# Mutating a minibinder against a Nitrospirota PIN domain protein

The target is a PIN domain-containing protein from Nitrospirota.

Target sequence: MPYFYFDSTALIKRYSRERGTRIVNKLLVKRGKVILVPSQSLVELYAILANQTKKELLTRDDWYSAVFRFEQETLQGLYHFVTPTHETYLSVKELSLHHPQLRAGQLLHLALAIELKPLRLTMVSTDTALLECCRPYGIKQINPEDDQ

Starting minibinder: MKLYSFKIKDKKALFEYLYGYMRYKKKNGEKYSEEEVIDYFNKQYNISKERLKEALKEFSEFEGLSAEEFEAKLNQ

The two are predicted to dock like this:
């Protein structure tokens, strides 16, 4: 059973057409897959969509459509949300020393992915620093903006 | 863990959700009926069909508006 962890850089490509949308959509139709989304991505996705509208990369009409689609697909069970726990936050303390170049959000994604390592998940993200930090933990990676 | 917390708090929020539904359908070239809208919102948000019928009558004056026009009229 393939497990794919989507950070917000991957998740946004479903709801705003950009480089990597084709790959993200392909992963979402795989048979027997599970899509893991950190629960904070609700906030991140709304913030990204609003920012894209402000920058005129997305019309306000497209914003309404995108928000509806995301909420519809969430209610239909497309995403399995994973929530940081107290232990997740404690693990960031040591993790930050090993990866001092990572910012808080990146560290949280890495910490969650390490907690979920028994699932043999694949990290799906365009954040190359995050993806590189996954290698020492044996976490597979997909950058949906890479040509394949 | 599942997330079911998309609540519609008031009429303004319901109109924003209705607008989003209709813009999504239009963007995808999909048609819909009043009955389909009522059934969707009743099932997903537990809003009575009576309330939805009334809301859709009121919402008709917003149909066809751009997002900016919709927001301007909604905030009158």
């Amino acid at each position: 059973m393939p497990y794919f962890y989507f950070d917000s850089t991957a998740l946004i490509k479903r709801y705003s057409r950009e480089r990597g949308t084709r790959i993200v959509n392909k992963l979402l139709v795989k048979r027997g897959k599970v899509i893991l989304v950190p629960s904070q991505s609700l906030v991140e996705l709304y913030a990204i969509l609003a920012n894209q509208t402000k920058k005129e990369l997305l019309t306000r009409d497209d914003w309404y459509s995108a928000v509806f689609r995301f909420e519809q697909e969430t209610l239909q069970g497309l995403y399995h949300f994973v929530t940081p726990t107290h232990e997740t936050y404690l693990s960031v303390k040591e993790l930050s020393l090993h990866h001092p170049q990572l910012r808080a959000g990146q560290l949280l994604h890495l910490a969650l992915a390490i907690e979920l390592k028994p699932l043999r998940l694949t990290m799906v993200s365009t954040d190359t620093a995050l993806l590189e930090c996954c290698r020492p933990y044996g976490i597979k990676q997909i950058n949906p903006e890479d040509d394949q | 863990m599942k997330l079911y917390s998309f609540k519609i708090k008031d009429k303004k929020a319901l109109f924003e959700y209705l607008y989003g539904y209709m813009r999504y359908k239009k963007k995808n070239g999909e048609k819909y009926s009043e009955e389909e809208v009522i059934d969707y919102f009743n099932k997903q948000y537990n809003i009575s069909k009576e309330r939805l019928k009334e809301a859709l009558k009121e919402f008709s004056e917003f149909e066809g508006l751009s997002a900016e026009e919709f927001e301007a009229k909604l905030n009158q």

All structures and mutation effects described here come from computation, not from experiment.

## Glu71→Asp

Could you assess whether Glu71→Asp makes this a better or a worse binder? A worse one, by prediction. In the binder's fourth helix, Glu71 forms a salt bridge with target Arg60 and both hydrogen-bonds to and rests against target Tyr64. Aspartate keeps the charge but is one carbon shorter. Reach may matter, though the mutant cannot be placed reliably enough to tell. The starting design remains the parent sequence, the best so far.

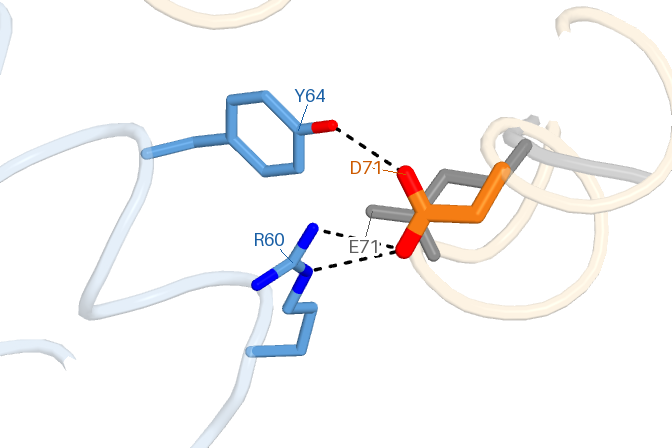
Glu71→Asp beside target Arg60 and Tyr64, with the old side chain gray, the new one orange and target residues blue. Throughout, dashed lines are the polar contacts of just the one model drawn; the discussion ignores those that don't recur across predictions.

## Tyr40→Phe

Is binding diminished in the Tyr40→Phe mutant? No, it is predicted to be undiminished. Tyr40, in the binder's second helix, lies against target Phe68. Phenylalanine keeps that contact and adds target Gln72, while binder Arg23 picks up target Ser65. The ring appears to matter more than its hydroxyl. With no clear gain, the mutation is not kept.

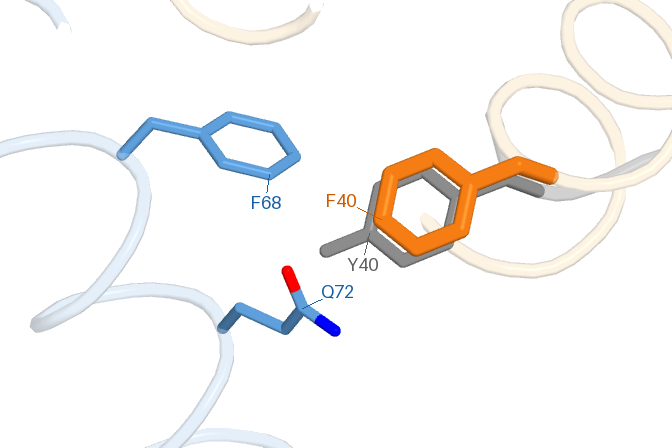
Tyr40→Phe with target Phe68 and Gln72.

## Phe70→Met

Pick the word for the Phe70→Met mutant's predicted binding: stronger or weaker? Neither; about equal. Binder Phe70, in the fourth helix, leans on target Tyr64, and methionine does the same. Binder Glu16 now touches that tyrosine too. A flexible, nonpolar side chain can apparently stand in for the ring, but the parent sequence stays.

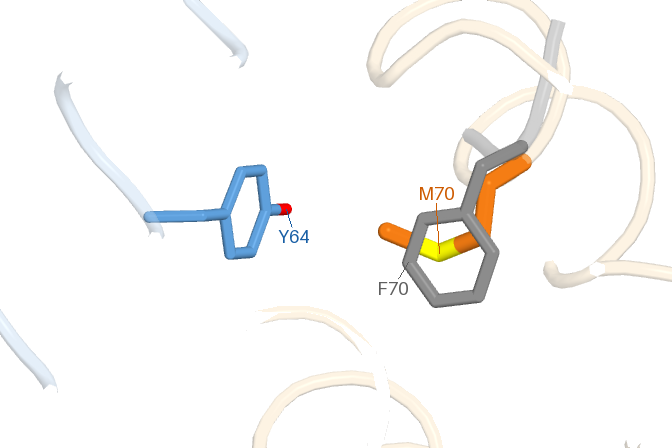
Phe70→Met with target Tyr64.

## Leu3→Ile/Tyr17→Phe/Tyr24→Phe/Phe70→Ile

Does Leu3→Ile/Tyr17→Phe/Tyr24→Phe/Phe70→Ile give a better or a worse binder? A far worse one, as modelled. In the parent sequence, loop residue Leu3 grazes target Thr74, and Phe70 meets target Tyr64. From the first helix, Tyr17 hydrogen-bonds to target Glu71, and Tyr24 covers target Ser65, Phe68 and Arg69.

Phenylalanine cannot make Tyr17's hydroxyl bond, and isoleucine is shaped quite differently from Phe70. Either could hurt, but the mutations arrive together and yield no trustworthy binding geometry, so none can be singled out. All are dropped.

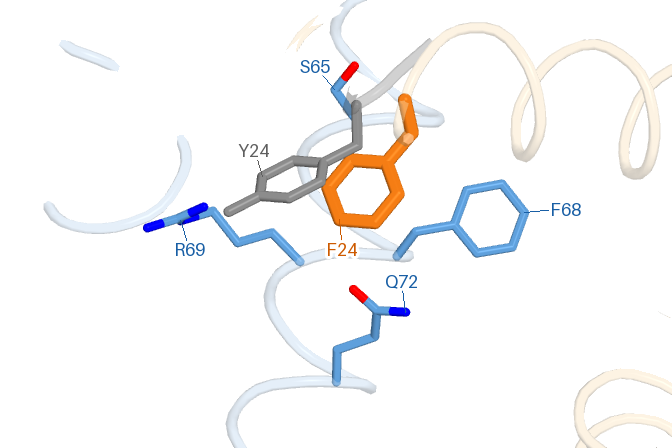
Tyr24→Phe with target Ser65, Phe68, Arg69 and Gln72.

## Glu68→Ala

Does Glu68→Ala diminish binding? No, computed binding is about the same. Binder Glu68, in the fourth helix, touches target Arg60 but also sits near the like charge of target Asp61. Alanine makes no lasting contact. Losing a useful contact and a repulsion together may cancel out, and the parent sequence is unchanged.

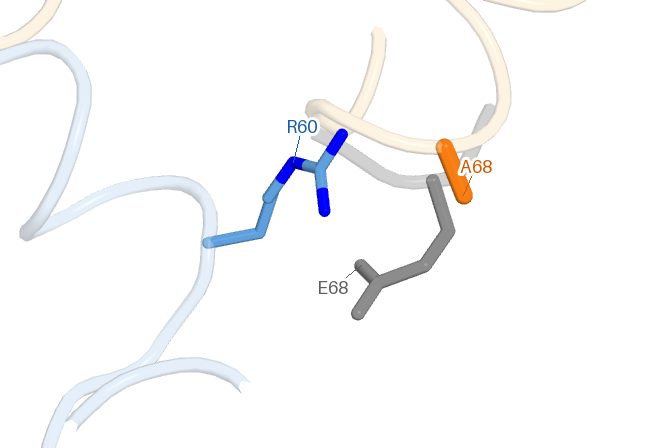
Glu68→Ala with target Arg60.

## Leu3→Glu

Is the Leu3→Glu mutant's binding stronger or weaker? Stronger, according to the prediction. Leu3, in the binder's N-terminal loop, only brushes target Thr74, and glutamate has no consistent partner at all. Elsewhere, binder Tyr17 now presses against target Glu71 as well as hydrogen-bonding to it. Perhaps a water-loving residue lets the loop settle differently, but its own contacts do not explain the gain. This mutant becomes the parent sequence.

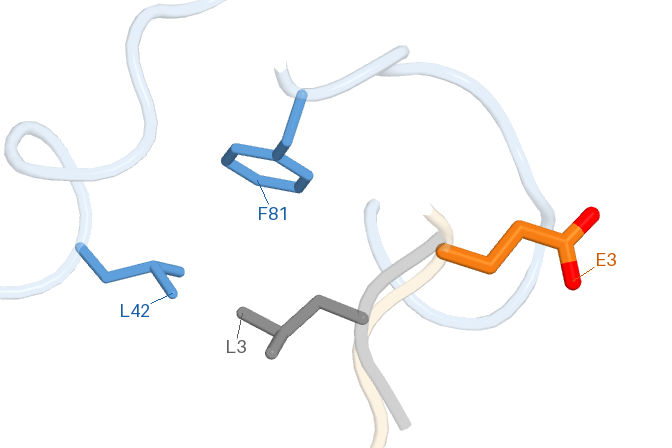
Leu3→Glu with target Leu42 and Phe81.

## Ala67→Gly

Would you expect Ala67→Gly to make a better or a worse binder? The model says worse. Ala67, in the binder's fourth helix, nestles among target Arg60, Asp61 and Tyr64, and its backbone hydrogen-bonds to Asp61. Glycine only skims those residues, and a new contact between binder Glu71 and target Arg60 does not compensate. The methyl group probably fills a small space, and glycine also tends to destabilize helices. Ala67 stays.

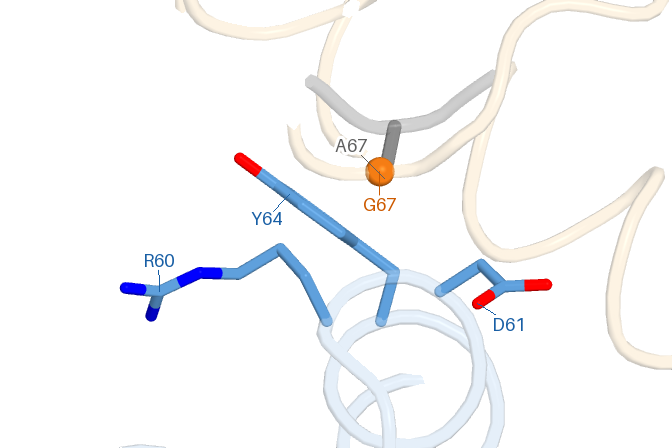
Ala67→Gly with target Arg60, Asp61 and Tyr64.

## Glu71→Asp

Is binding diminished when Glu71→Asp is made in the current parent sequence? Yes, it is predicted to be greatly diminished. Aspartate retains the salt bridge to target Arg60 and the hydrogen bond and packing with target Tyr64. The losses lie elsewhere: binder Met1 leaves target Leu36, and binder Glu68 leaves target Arg60. Keeping the same partners with a shorter side chain may shift this version of the binder, although the local contacts do not account for so large a drop. Glu71 is retained.

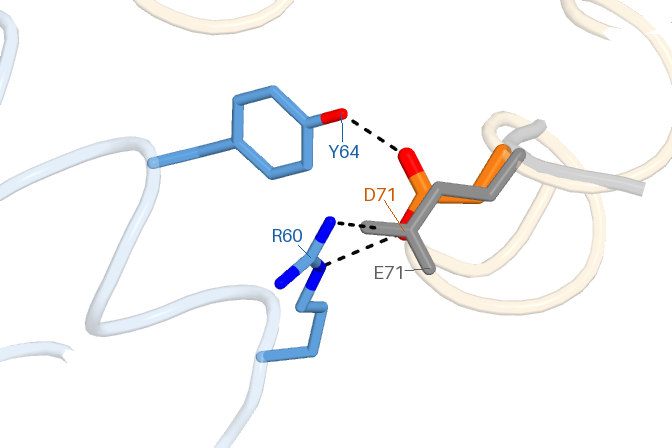
Glu71→Asp with target Arg60 and Tyr64.

## Arg23→Ala

Which word fits the Arg23→Ala mutant's binding, stronger or weaker? Much stronger, by prediction. Arg23, in the binder's first helix, lies against target Asp61 and forms a salt bridge with it. Alanine gives that up and touches target Ser65 instead. Meanwhile, binder Tyr19 gains packing with target Asp61, and binder Glu71 with target Arg60.

A plausible reading is that the long arginine crowds its neighbors, and a small side chain lets the surfaces fit more closely. A salt bridge is not always worth the room it takes. This mutant is the new parent sequence.

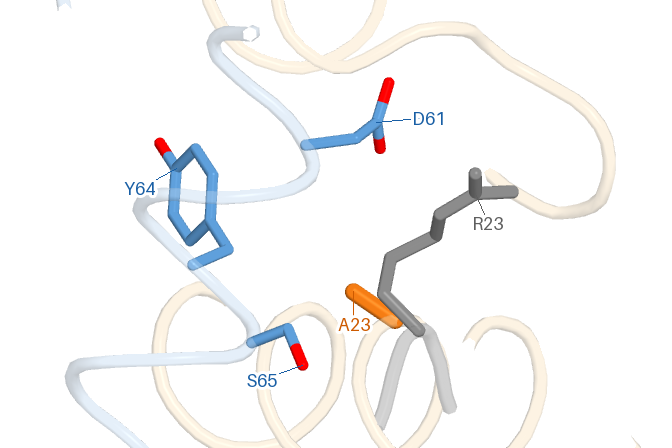
Arg23→Ala with target Asp61, Tyr64 and Ser65.

## Ala67→Gly

Does Ala67→Gly turn the new parent sequence into a better or a worse binder? Again a worse one in the model. Glycine preserves the backbone hydrogen bond to target Asp61 but loses alanine's packing with target Arg60, Asp61 and Tyr64. Even relief of the repulsion between binder Glu68 and target Asp61 does not rescue it. This strengthens the case that the methyl group itself is useful, and alanine stays.

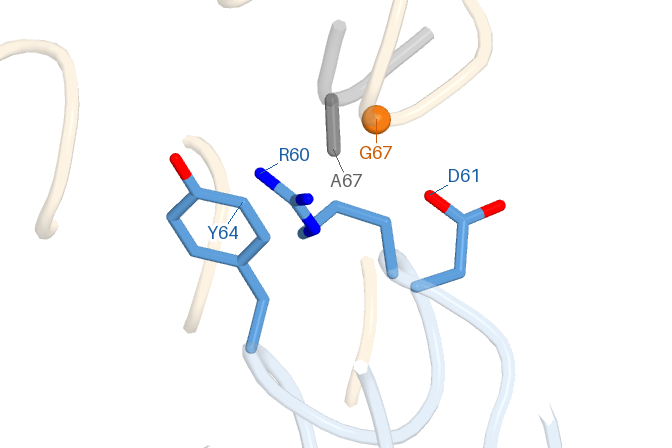
Ala67→Gly with target Arg60, Asp61 and Tyr64.

## Glu71→Asp

Does Glu71→Asp diminish binding this time? No, predicted binding is roughly unchanged. Aspartate keeps the salt bridge to target Arg60 and both interactions with target Tyr64, giving up only the packing against Arg60. The parent sequence now carries Ala23, which may leave room to accommodate the shorter reach. The cost of a mutation can thus depend on its background. Aspartate still offers no advantage and is not adopted.

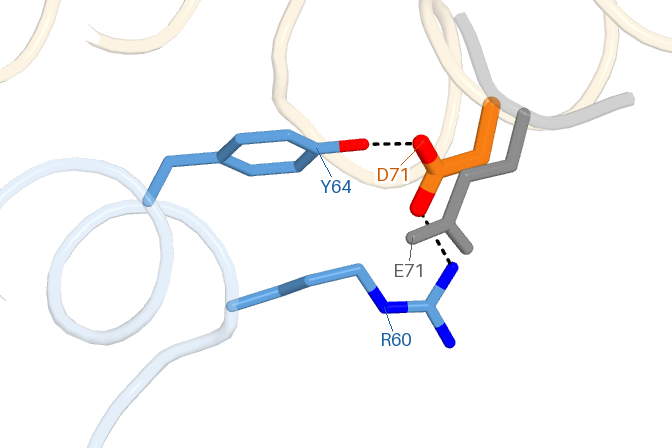
Glu71→Asp with target Arg60 and Tyr64.

## Phe6→Trp

Stronger or weaker: how does the Phe6→Trp mutant bind? Neither; it is computed to be about equal. From the binder's N-terminal loop, Phe6 contacts target Leu42, Glu71, Thr74 and Leu75. Tryptophan trades Leu42 for target Phe70 and adds hydrogen bonds to target Tyr46 and Glu71. However, binder Tyr17 loses its packing with target Glu71. The gains and losses seem to balance, so Phe6 remains.

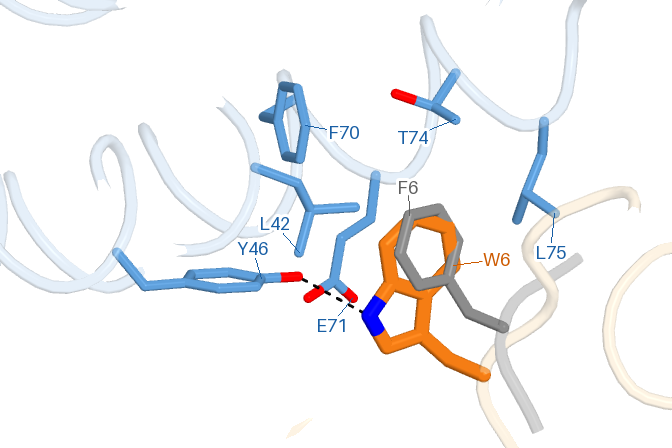
Phe6→Trp with target Leu42, Tyr46, Phe70, Glu71, Thr74 and Leu75.

## Met1→Asn

Can you judge whether Met1→Asn makes a better or a worse binder? Neither; it stays comparable in the prediction. In this comparison, neither methionine nor the smaller, polar asparagine holds a stable contact with the target. A mobile chain end would plausibly be indifferent to the swap. The parent sequence keeps Met1.

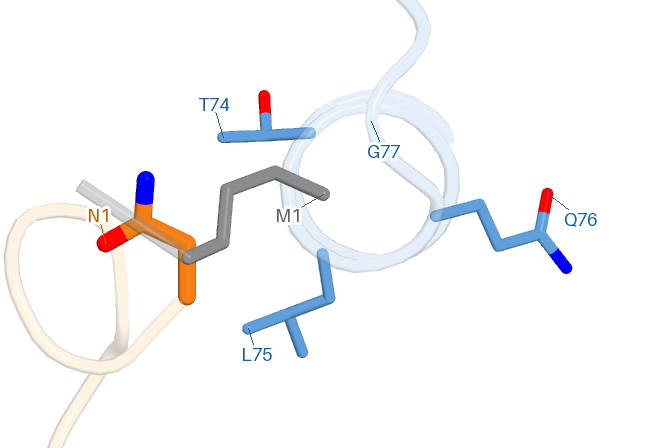
Met1→Asn with target Thr74, Leu75, Gln76 and Gly77.

## Tyr4→Trp

Is binding diminished in the Tyr4→Trp mutant? No, modelled binding holds about level. Tyr4, in the binder's N-terminal loop, sits against target Ser39, Leu42 and Phe81, and tryptophan meets the same residues. This largely nonpolar patch seems to accept either aromatic side chain without rewarding the extra bulk. Tyr4 stays.

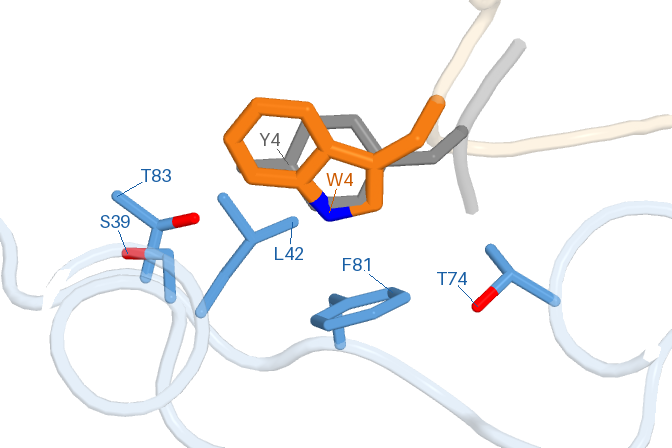
Tyr4→Trp with target Ser39, Leu42, Thr74, Phe81 and Thr83.

## Tyr40→Ile

Choose a word for the Tyr40→Ile mutant's binding: stronger or weaker? It is predicted to be far weaker. Isoleucine loses Tyr40's contact with target Phe68 and finds no replacement, and binder Tyr17 stops pressing on target Glu71. Since phenylalanine was tolerated here, being hydrophobic is apparently not enough. The position seems to need the reach and flat face of a ring, so the mutation is discarded.

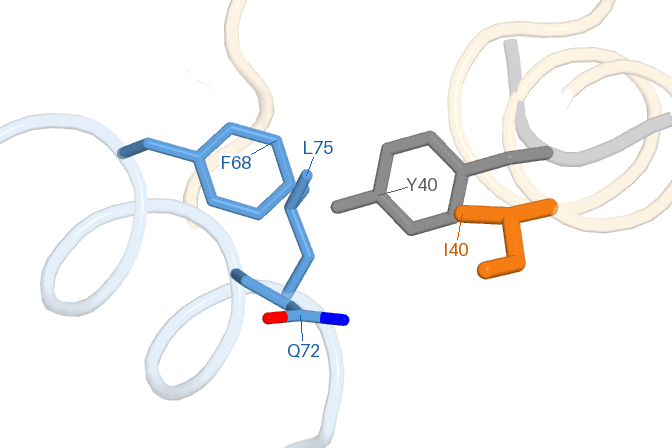
Tyr40→Ile with target Phe68, Gln72 and Leu75.

## Phe70→Asp

Does Phe70→Asp leave us with a better or a worse binder? A much worse one, as computed. Binder Phe70 rests on target Tyr64, whereas aspartate makes no sustained contact. Nearby, binder Ala67 loses its packing with target Arg60 and Asp61, along with its backbone hydrogen bond. Given that methionine was accepted, a sizeable nonpolar side chain probably helps seat the fourth helix, which a short, charged one cannot do. Phe70 is kept.

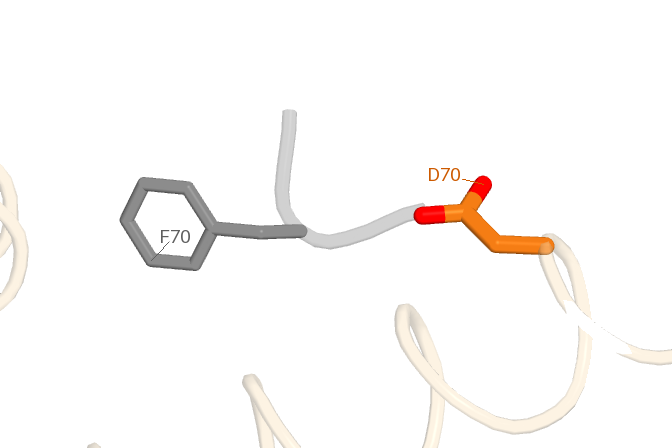
Phe70→Asp, with the old binder laid onto the new pose.

## Phe15→Leu/Tyr21→Phe/Tyr45→Arg/Lys53→Arg

Is binding diminished by Phe15→Leu/Tyr21→Phe/Tyr45→Arg/Lys53→Arg? No, it is predicted to be enhanced. Binder positions 15 and 53, in the first and third helices, have no regular target partner before or after. In the first helix, Phe21 keeps Tyr21's contact with target Phe68. In the second, Arg45 keeps Tyr45's contact with target Leu75, presumably through the nonpolar part of its side chain.

The new interactions appear elsewhere: binder Tyr4 hydrogen-bonds to target Ser39, and binder Lys27 touches target Ser65. A subtle adjustment of fit is possible, but no single mutation can take the credit. All four enter the parent sequence.

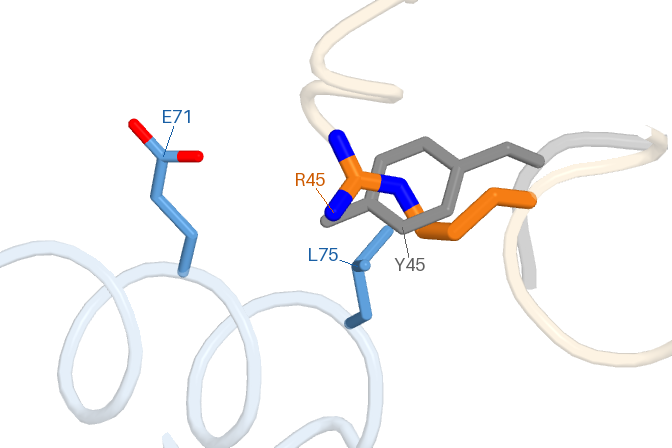
Tyr45→Arg with target Glu71 and Leu75.

## Tyr4→Glu/Ser5→Asp/Tyr40→Met/Ala67→Lys

Is the Tyr4→Glu/Ser5→Asp/Tyr40→Met/Ala67→Lys mutant's binding stronger or weaker? Far weaker, by prediction. In the parent sequence, Tyr4 bonds to target Ser39 and lies on target Leu42 and Phe81, while its loop neighbor Ser5 lightly touches target Leu75. Tyr40 meets target Phe68, and Ala67 fits among target Arg60, Asp61 and Tyr64.

The mutant removes two rings, brings acids toward nonpolar surface and puts a long, positive side chain in a snug spot beside target Arg60. Any of these could be costly, but no dependable complex emerges and the effects cannot be separated. None is carried forward.

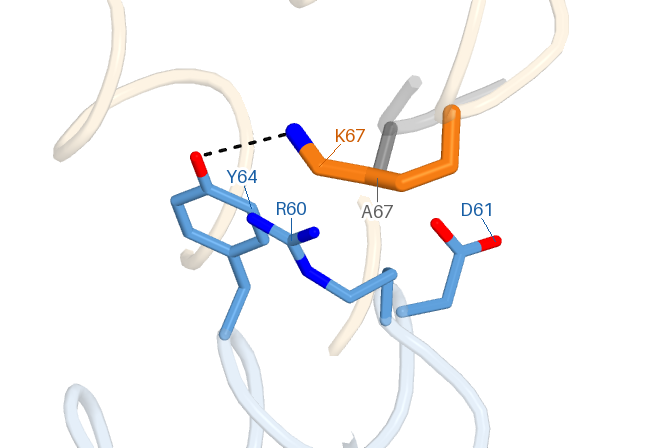
Ala67→Lys with target Arg60, Asp61 and Tyr64.

## The resulting design and the target's preferences

The best design overall is Leu3→Glu/Phe15→Leu/Tyr21→Phe/Arg23→Ala/Tyr45→Arg/Lys53→Arg. It is predicted to bind far better than the starting design, with a confidently modelled interface.

Final sequence: MKEYSFKIKDKKALLEYLYGFMAYKKKNGEKYSEEEVIDYFNKQRNISKERLREALKEFSEFEGLSAEEFEAKLNQ

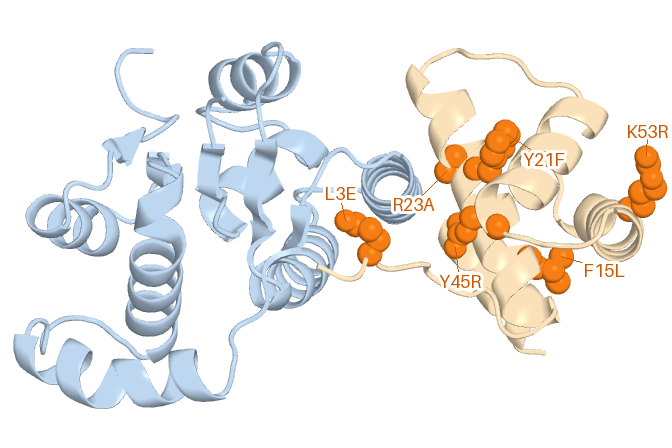
The whole final complex, with the target pale blue, the binder pale orange and side chains that differ from the start as orange spheres.

Around target Arg60, Asp61 and Tyr64, the predictions favor alanine at binder position 67, a sizeable nonpolar residue such as phenylalanine or methionine at 70, and glutamate at 71, where aspartate is tolerated in only one background. They also favor alanine over arginine at binder position 23, with binder Tyr19 engaging target Asp61 and Tyr64, and binder Lys27 pairing with target Asp62.

Target Phe68 is met by rings at binder positions 21, 24 and 40, the last accepting tyrosine or phenylalanine. Binder Tyr17 hydrogen-bonds to target Glu71, and binder Arg45 lies against target Leu75. In the binder's N-terminal loop, glutamate is preferred to leucine at 3, and aromatic side chains suit positions 4 and 6, with no benefit from tryptophan. Binder Met1 rests on the target strand from His80 to Val82 in the final model, though it was replaceable earlier.

The predictions argue against glycine at binder position 67, aspartate at 70 and isoleucine at 40. Overall, they favor a close fit around target Tyr64 and Phe68, and they do not reliably reward an extra salt bridge or hydrogen bond.